# Substitutions in a minibinder directed at a sulfotransferase

## The starting complex

The starting design was a 63-residue minibinder, two helices joined by a loop, set against a sulfotransferase. Every structure and binding outcome described here was computed rather than measured.

Target sequence: MRSCRDNIYMITCPARTGSTMLVQLLRSHPDICSHSEVLSGNKITGVTGTYCRKSREQPDFLDRLTTERDRDPVKFLYKIVLDLQGKKVVGFKLKHDELVLPQYSRLRDEIVNDLDFRIIHLWRRNLLRRYLSWYVANNVTHVTLAVEGDAIPDMQPVRLDPRECQQNFETTQKREEEFRQLFARHPNFSIAYEEIVTGEPGKLASLLDFLGVSQQKLTTTTKKLGTDSLRSSIANFDELRSYFAGSPFAGFFEES

Starting binder sequence: MTILEILRKAEEILDKVWYKRLYSDDDYSFENEEFLETMQIIWEAMPAIRQAKLALREIERRR

Modelled complex:
């Protein structure tokens, strides 16, 4: 019998769902090699362990690694990213917006057909909070990540267009369903950002069981996204709430 | 500003354009040909600048 590779995973999600926090939580586990974004942008910045150390020692290492990734993304995934580096489990994140790119069509097909991958679907229950996070990052602060100690600009409440919100909610839900279907044959685990940040009993423990590693208290330096009330953050909160009243999205306005 | 510094700045600009377009949030899909074509064009430009940067560093290392 040919042994299967039961030690690889991929986190997939829309943007602004807290994936950096989840990556760092998993990275704090002594048996997990948890890469971040390794397949986006012009330069690989999300590798950990040996490859992160090599990047500090060799000035051109990341540029050469990025060239190898771009030449053969499938080989890059299996030879570099999935290298256990002496850990028991290895994984990375690949967001939905990266999975649609034509330069990764071969890579996507390889992952879809390799049922050894455990798939972690990260999502955010409150899509209004997700949209607000995206809106602020892309239109106001241009800050997409904060760690403890970073200066975060104070923000005036923003005005959101109800039709743009509705389009975004519907598009996000459609994509979440499409990608769940794309990976439906894989072993998979769903976890919401809200379950992570509230410490919902047992959810992270179930994730570690899903990954086949020992139980461990997990830590991160990534700050929680958007902890202010929606009412104080959105100048036209009551207009939006009225617009969505009676819709499937009405519950996004009932946050405590 | 050195040639290498100019190339690094061009990389930074392309990287910002890539992420701004990629994270437009409503545009990406398997069916949006304009989005996919735009991303492909940016993708093809990035290696050219990276290759020029690597070549320049090799020339400076060897003199």
């Amino acid at each position: 019998m040919r042994s299967c590779r039961d030690n690889i995973y991929m986190i997939t999600c829309p943007a602004r769902t807290g994936s950096t926090m989840l990556v760092q939580l998993l990275r704090s586990h002594p048996d997990i090699c948890s890469h971040s974004e390794v397949l986006s942008g012009n330069k690989i910045t999300g590798v950990t362990g040996t490859y992160c150390r090599k990047s500090r020692e060799q000035p051109d290492f990341l540029d050469r690694l990025t060239t190898e990734r771009d030449r053969d993304p499938v080989k890059f995934l299996y030879k570099i990213v999935l290298d256990l580096q002496g850990k028991k489990v290895v994984g990375f994140k690949l967001k939905h917006d990266e999975l649609v790119l034509p330069q990764y069509s071969r890579l996507r097909d390889e992952i879809v057909n390799d049922l050894d991958f455990r798939i972690i679907h990260l999502w955010r229950r409150n899509l209004l909070r997700r949209y607000l996070s995206w809106y602020v990052a892309n239109n106001v602060t241009h800050v997409t990540l904060a760690v403890e100690g970073d200066a975060i600009p104070d923000m005036q409440p923003v005005r959101l267009d109800p039709r743009e919100c509705q389009q975004n909610f519907e598009t996000t839900q459609k994509r979440e369903e499409e990608f769940r279907q794309l990976f439906a044959r894989h072993p998979n685990f769903s976890i919401a950002y809200e379950e992570i940040v509230t410490g919902e009993p047992g959810k992270l423990a179930s994730l570690l069981d899903f990954l086949g590693v020992s139980q461990q208290k997990l830590t991160t330096t990534t700050k929680k996204l958007g902890t202010d009330s929606l009412r104080s953050s959105i100048a036209n909160f009551d207009e939006l709430r009225s617009y969505f009243a009676g819709s499937p999205f009405a519950g996004f306005f009932e946050e405590s | 500003m050195t040639i290498l510094e100019i190339l690094r700045k061009a990389e930074e600009i392309l990287d910002k354009v890539w992420y701004k377009r990629l994270y437009s949030d409503d545009d990406y899909s398997f069916e949006n040909e304009e989005f996919l074509e735009t991303m492909q064009i940016i993708w093809e430009a990035m290696p050219a600048i990276r290759q020029a940067k690597l070549a320049l560093r090799e020339i400076e290392r060897r003199r």

Helix 1 of the binder ran along the target's S40–N42 loop and reached target K95 through Y23. The binder's connecting loop met target W134, N168 and R175, and laid Y28 and F30 against target V100. Helix 2 crossed the target's L101–Q103 loop and continued along an acidic stretch bearing D60, D63 and D70. Each step was built on the reference, the best design up to that point, and compared with it.

## The two helices and the target surfaces beneath them

The first step, E11→Q + W18→F + S24→G in helix 1, was expected to strengthen the complex. E11 had hydrogen-bonded to target N42 but lay near the like charge of target D63, whereas neutral Q11 hydrogen-bonded to D63. F18 stayed on target G41, giving up the tryptophan's contacts with S40 and L101, and the G24 backbone bonded to target N138. Relief of repulsion plausibly helped, although the substitutions were not separated. The variant became the reference.

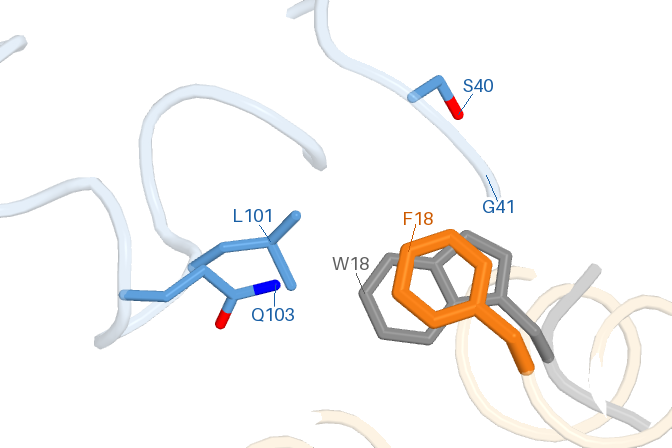
Binder W18→F beside target S40, G41 and L101, with the old side chain gray, the new one orange and target residues blue. Throughout, dashed lines are the polar contacts of just the one model drawn; the text goes by what most predictions agree on, which may be fewer bonds.

Next, F30→Y + F35→Y + K53→R + R57→Y was examined, and predicted binding was greatly diminished. In the reference, loop residue F30 rested on target V100, R108 and F179, while F35 in helix 2 grazed V100 and L101. K53 and R57 formed salt bridges with target D63 and D60. The variant could not be placed reliably on the target, so its contacts offered no explanation, and it was dropped.

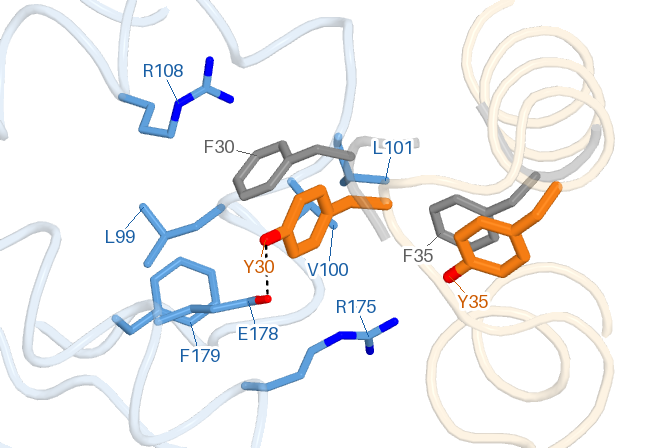
Binder F30→Y + F35→Y near target V100, L101, R108 and F179.

Given Y19→N + W43→H + M46→Q + K53→Y, the variant was expected to surpass the reference. Y19 had contacted target S40 and G41, and M46 had lain against G41 and N42. Both new amides hydrogen-bonded to target N42, suggesting that small polar groups suited this loop. H43 preserved the tryptophan's packing on target D70 and Q103. Y53 gave up a salt bridge to target D63 but also escaped the like charge of target K43, and binder R8 took up both interactions. All four substitutions were carried forward.

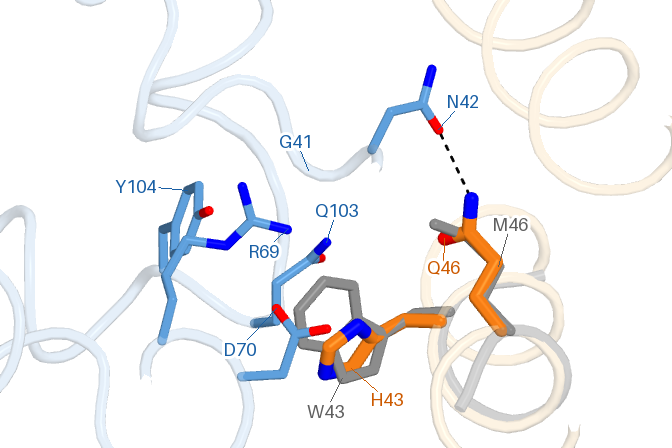
Binder W43→H + M46→Q with target G41, N42, D70 and Q103.

The binder was then modified through Y23→K + D26→E + H43→K, and its predicted affinity fell sharply. At the end of helix 1, Y23 had packed on target A15, K95 and D97 and hydrogen-bonded to K95. K23 paired with target E37 but put a positive charge beside K95. E26 exchanged a salt bridge with target R175 for one with R130, while K43 paired with target D70 but approached R69. The new ion pairs apparently did not offset the repulsion and lost ring packing, and the reference stood.

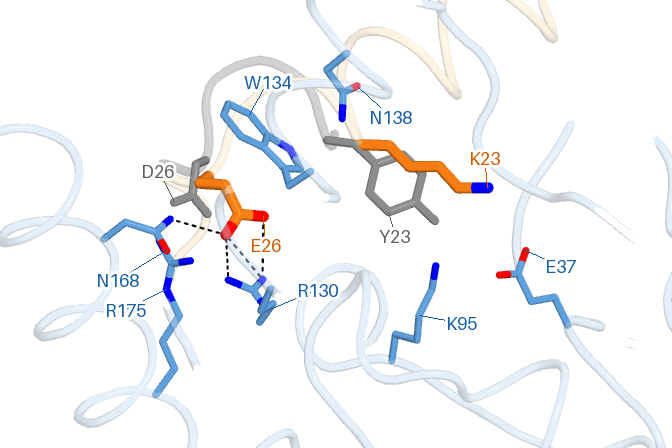
Binder Y23→K + D26→E with target E37, K95, R130 and R175.

The affinity of the R8→Q + L36→Y + Q40→A variant was predicted to sink far below the reference. Q8 lost the arginine's salt bridge to target D63, and A40 lost slight contact with target P102 and Q103. Y36 engaged the target more than leucine had, bonding to the V100 backbone and resting on P102. However, binder D26 let go of target R175, so lost ion pairs may have outweighed that gain. Nothing was retained.

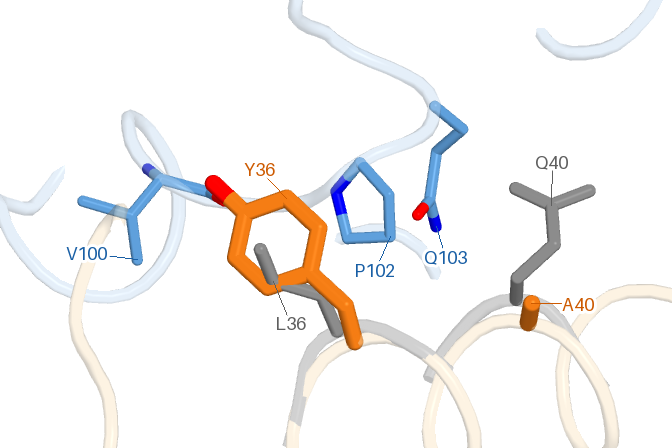
Binder L36→Y + Q40→A beside target V100, P102 and Q103.

## The connecting loop and the end of helix 2

With D26→P + Y28→F + R50→L, the modelled binder bound much less avidly and took a different pose. D26 had engaged target W134, N168 and R175, but proline, which has no carboxylate and constrains the backbone, only brushed R175. F28 kept the tyrosine's packing on target V100 and R175 but left H96 and D97. L50 could not replace the arginine's salt bridges to target D63 and D70. Losing charged anchors at two distant sites may have displaced the binder, and the variant was set aside.

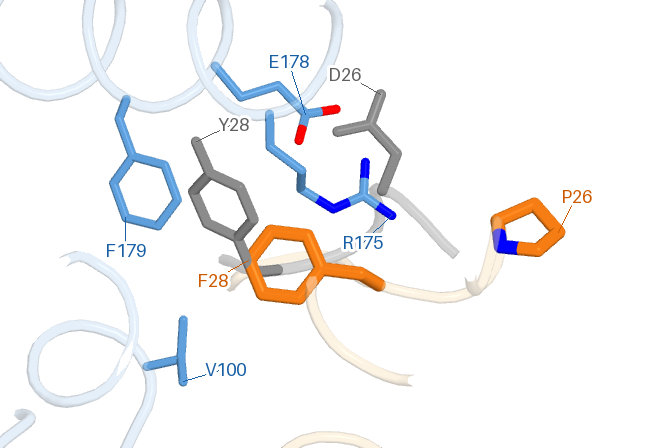
Binder D26→P + Y28→F near target V100 and R175, with the old binder laid onto the new pose.

In helix 2, P47→S + I49→T + R57→L + I59→E was expected to strengthen the complex. L57 still lay against target D60, without the arginine's salt bridge. S47 lost the proline's contact with target D70, and positions 49 and 59 made no lasting target contact before or after. The contacts did not explain the gain, though removing a proline may have favored a regular helix. This variant became the reference.

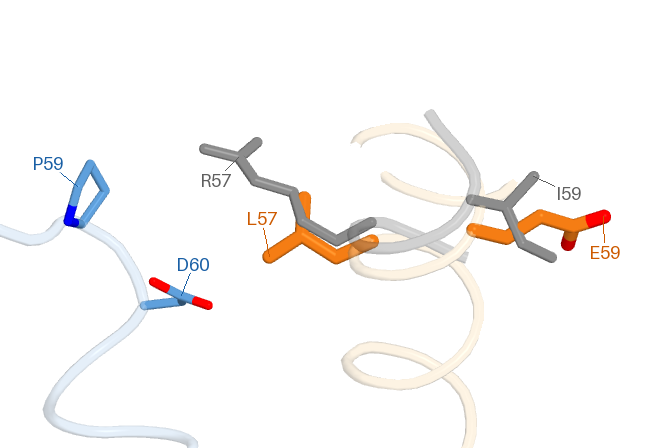
Binder R57→L + I59→E near target P59 and D60.

When F18→Y + D26→W + F30→D + L57→H was examined, predicted binding was diminished. F18 by now covered target S40–N42 and L101; Y18 kept most of this and bonded to the G41 backbone. H57 stayed on target D60. W26 spread over target Y131, W134 and N168 but gave up the aspartate's bonds to N168 and R175. D30 abandoned the phenylalanine's packing on target R108, E178 and F179. The loop changes seemed the likelier cost, and the reference was kept.

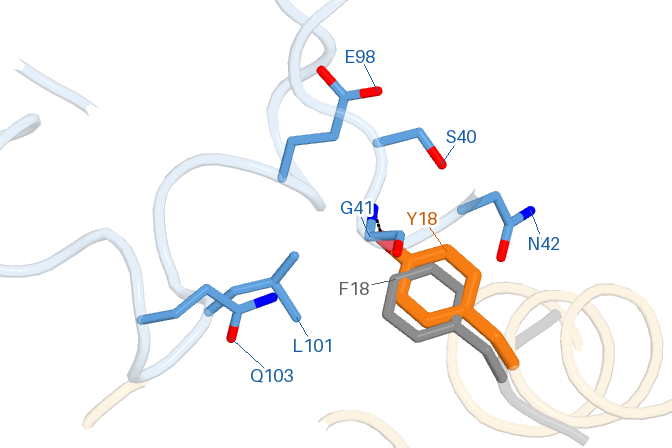
Binder F18→Y beside target S40, G41, N42 and L101.

Given Y23→W + D26→S + F35→L + Q46→V, the variant was expected to fall far short of the reference. W23 still packed on target A15 and K95 but lost the hydrogen bond to K95, suggesting that a ring alone was insufficient. S26 retained only the backbone bond to target R175. L35 no longer reached target V100, and V46 touched target N42 without hydrogen bonding. These substitutions were discarded.

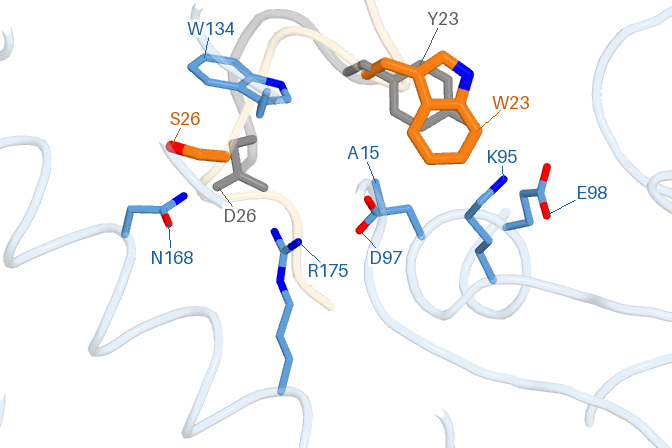
Binder Y23→W + D26→S with target A15, K95, N168 and R175.

## The target's S40–N42 loop and K95–Q103 segment

Through D15→E + L22→K + Y28→E + L36→F, the binder's predicted affinity dropped steeply. E15 remained on target N42, and F36 settled on target P102. K22 added salt bridges to target D97 and E98 where leucine had simply packed on D97. E28, however, lost the tyrosine's broad contact with target H96, D97 and V100 and scarcely reached R175. The added ion pairs apparently could not replace that ring, and the reference was unchanged.

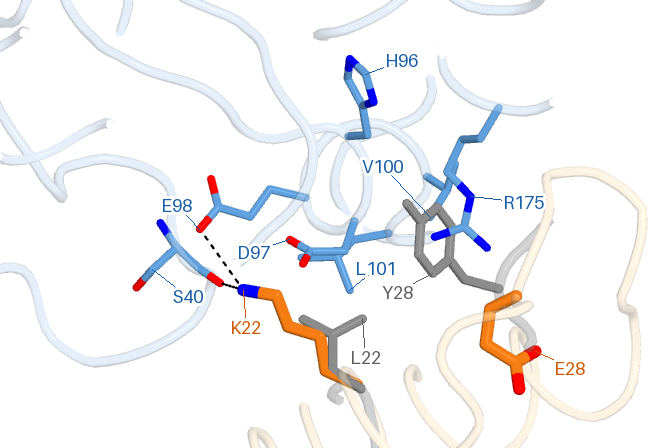
Binder L22→K + Y28→E with target H96, D97, E98, V100 and R175.

The G24→W + M39→F + H43→K + L57→Y variant probably ranked far below the reference in predicted affinity. F39 matched methionine's contacts with target L101 and P102, while W24 added packing on target N138 and N139, and Y57 on P59. K43 again paired with target D70 near the like charge of R69, losing the histidine's bond to Q103. Binder Y23 also lost its backbone bond to target N138, perhaps because of the bulk beside it. The variant was not kept.

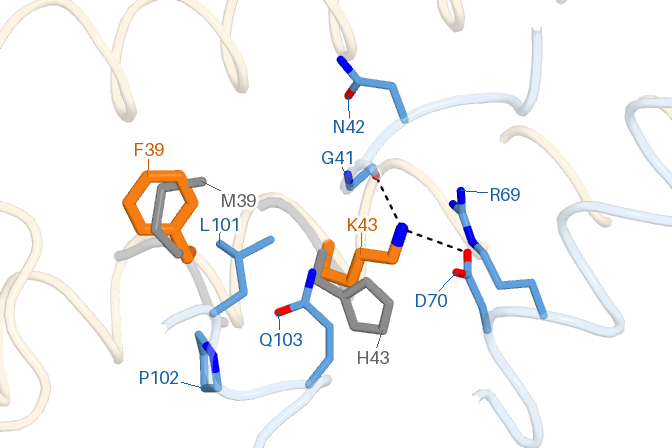
Binder M39→F + H43→K with target R69, D70, L101, P102 and Q103.

With D15→W + F18→L + L22→N + Q40→I, the binder was predicted to bind far less avidly. W15 stayed on target N42 and I40 gained packing on target P102. L18, however, no longer reached target S40 or L101, and N22 only grazed target D97. Binder Y23 and D26 lost hydrogen bonds to target K95 and N168, suggesting that smaller side chains in helix 1 had unsettled the neighboring contacts. The reference stood.

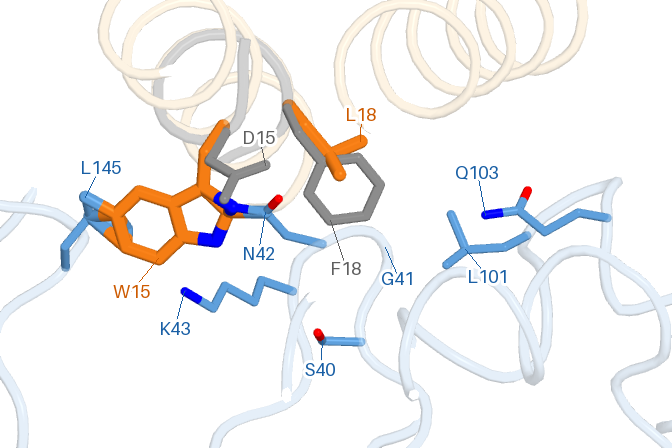
Binder D15→W + F18→L with target S40, G41, N42 and L101.

F18→A + Q46→N + R61→H was expected to weaken the complex greatly. Alanine kept only a trace of the phenylalanine's packing, at target N42. N46, one methylene shorter than glutamine, no longer hydrogen-bonded to that residue. H61 lost a salt bridge to target D60, along with an unfavorable approach to R64. Reach toward the target's S40–N42 loop appeared to matter, and the variant was dropped.

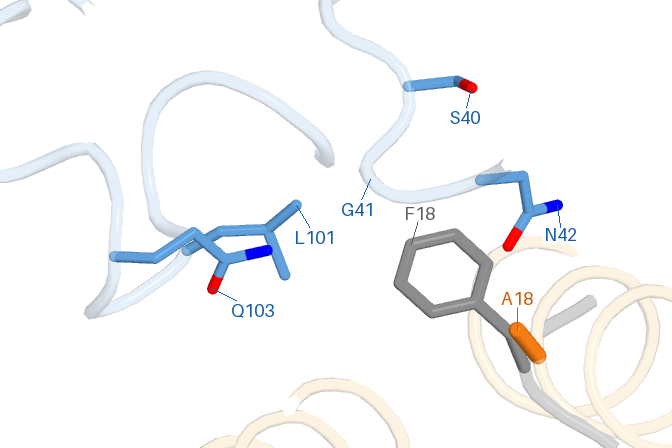
Binder F18→A beside target S40, G41, N42 and L101.

On examination of Y23→Q + Y28→R + L36→F + M39→V, predicted binding was much reduced. Q23 kept only a backbone bond to target W134. R28 lost the ring's packing and hardly contacted target R175, itself positively charged. F36 rested on target P102, while the shorter V39 lost target L101. Removing both tyrosines was a likely cause, and none of the substitutions was adopted.

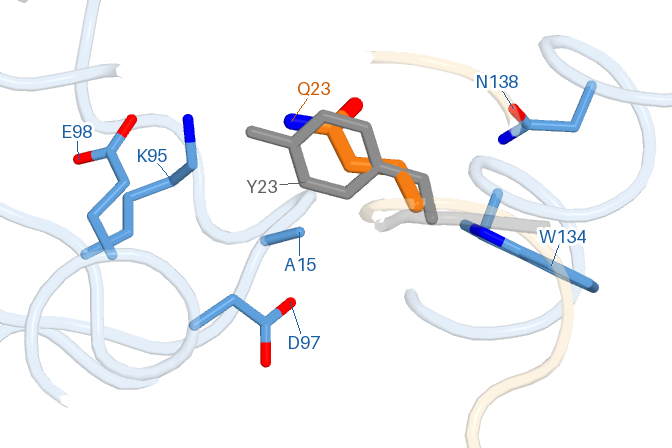
Binder Y23→Q with target A15, K95, D97 and W134.

Given R8→H + F18→H + L22→A + R50→K, the variant was expected to fall well short of the reference. R8 and R50 had both paired with target D63, R50 also with D70, and F18 and L22 had supplied packing on target S40–N42 and D97. No dependable placement emerged for the variant, leaving the cause unresolved and the reference in place.

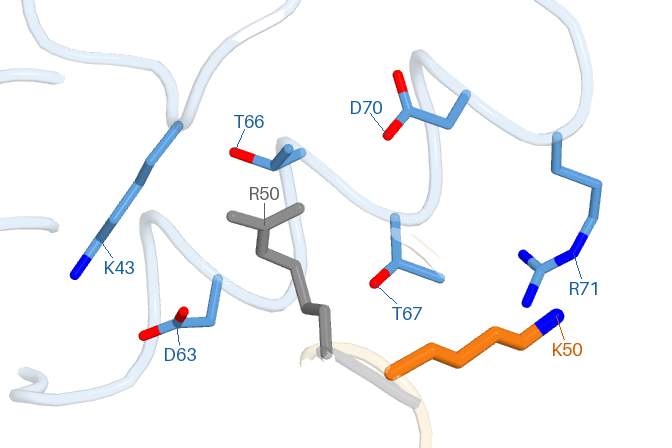
Binder R50→K near target D63, T66 and D70, with the variant laid onto the earlier design's pose.

Through D15→E + F18→D + L22→E + F30→Y, predicted affinity fell by a wide margin. E15 loosened its contact with target N42, and D18 traded the ring's packing for a hydrogen bond to N42. E22 placed a negative charge beside target D97, where repulsion was likely. Y30 kept target V100 and R108 but lost E178 and F179, perhaps because its hydroxyl fitted poorly there. The variant was discarded.

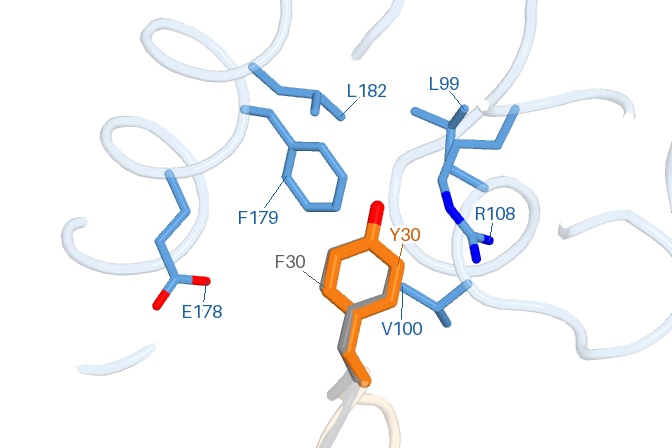
Binder F30→Y with target V100, R108, E178 and F179.

## The resulting interface

The best design carried E11→Q + W18→F + Y19→N + S24→G + W43→H + M46→Q + P47→S + I49→T + K53→Y + R57→L + I59→E. It was predicted to bind far better than the starting design, with a confidently modelled interface.

Final binder sequence: MTILEILRKAQEILDKVFNKRLYGDDDYSFENEEFLETMQIIHEAQSATRQAYLALLEEERRR

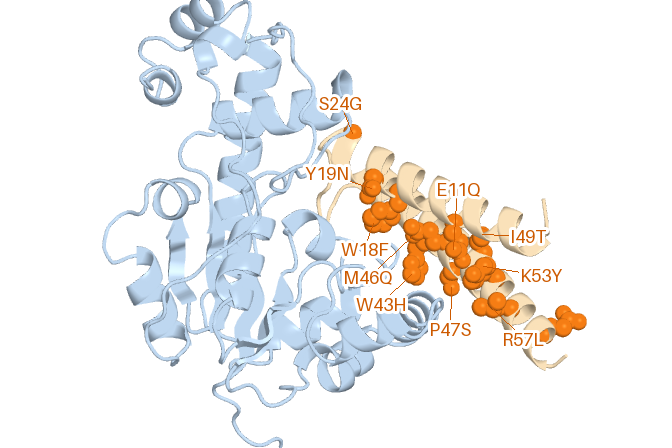
The whole final complex, with the target pale blue, the binder pale orange and side chains that differ from the start as orange spheres.

Because substitutions always came in groups, the preferences at single positions remained inferences. In helix 1, the predictions favored phenylalanine at binder position 18 over the target's S40–N42 loop, leucine at 22 against target D97, and tyrosine at 23 to both pack on and hydrogen-bond to target K95. In the connecting loop, they favored aspartate at 26 for target N168 and R175, tyrosine at 28 across target H96, D97 and V100, and phenylalanine at 30 toward target F179. Amides at binder positions 19 and 46 suited target N42, histidine at 43 suited target Q103, and arginines at 8 and 50 matched the acidic stretch around target D63.

The predictions disfavored replacing the rings at binder positions 18, 23, 28 and 30 with small or charged side chains, and removing the carboxylate at 26. They also argued against lysine beside target K95 or R69 and glutamate beside target D97. Added bulk or new salt bridges did not rescue variants that gave up the central contacts.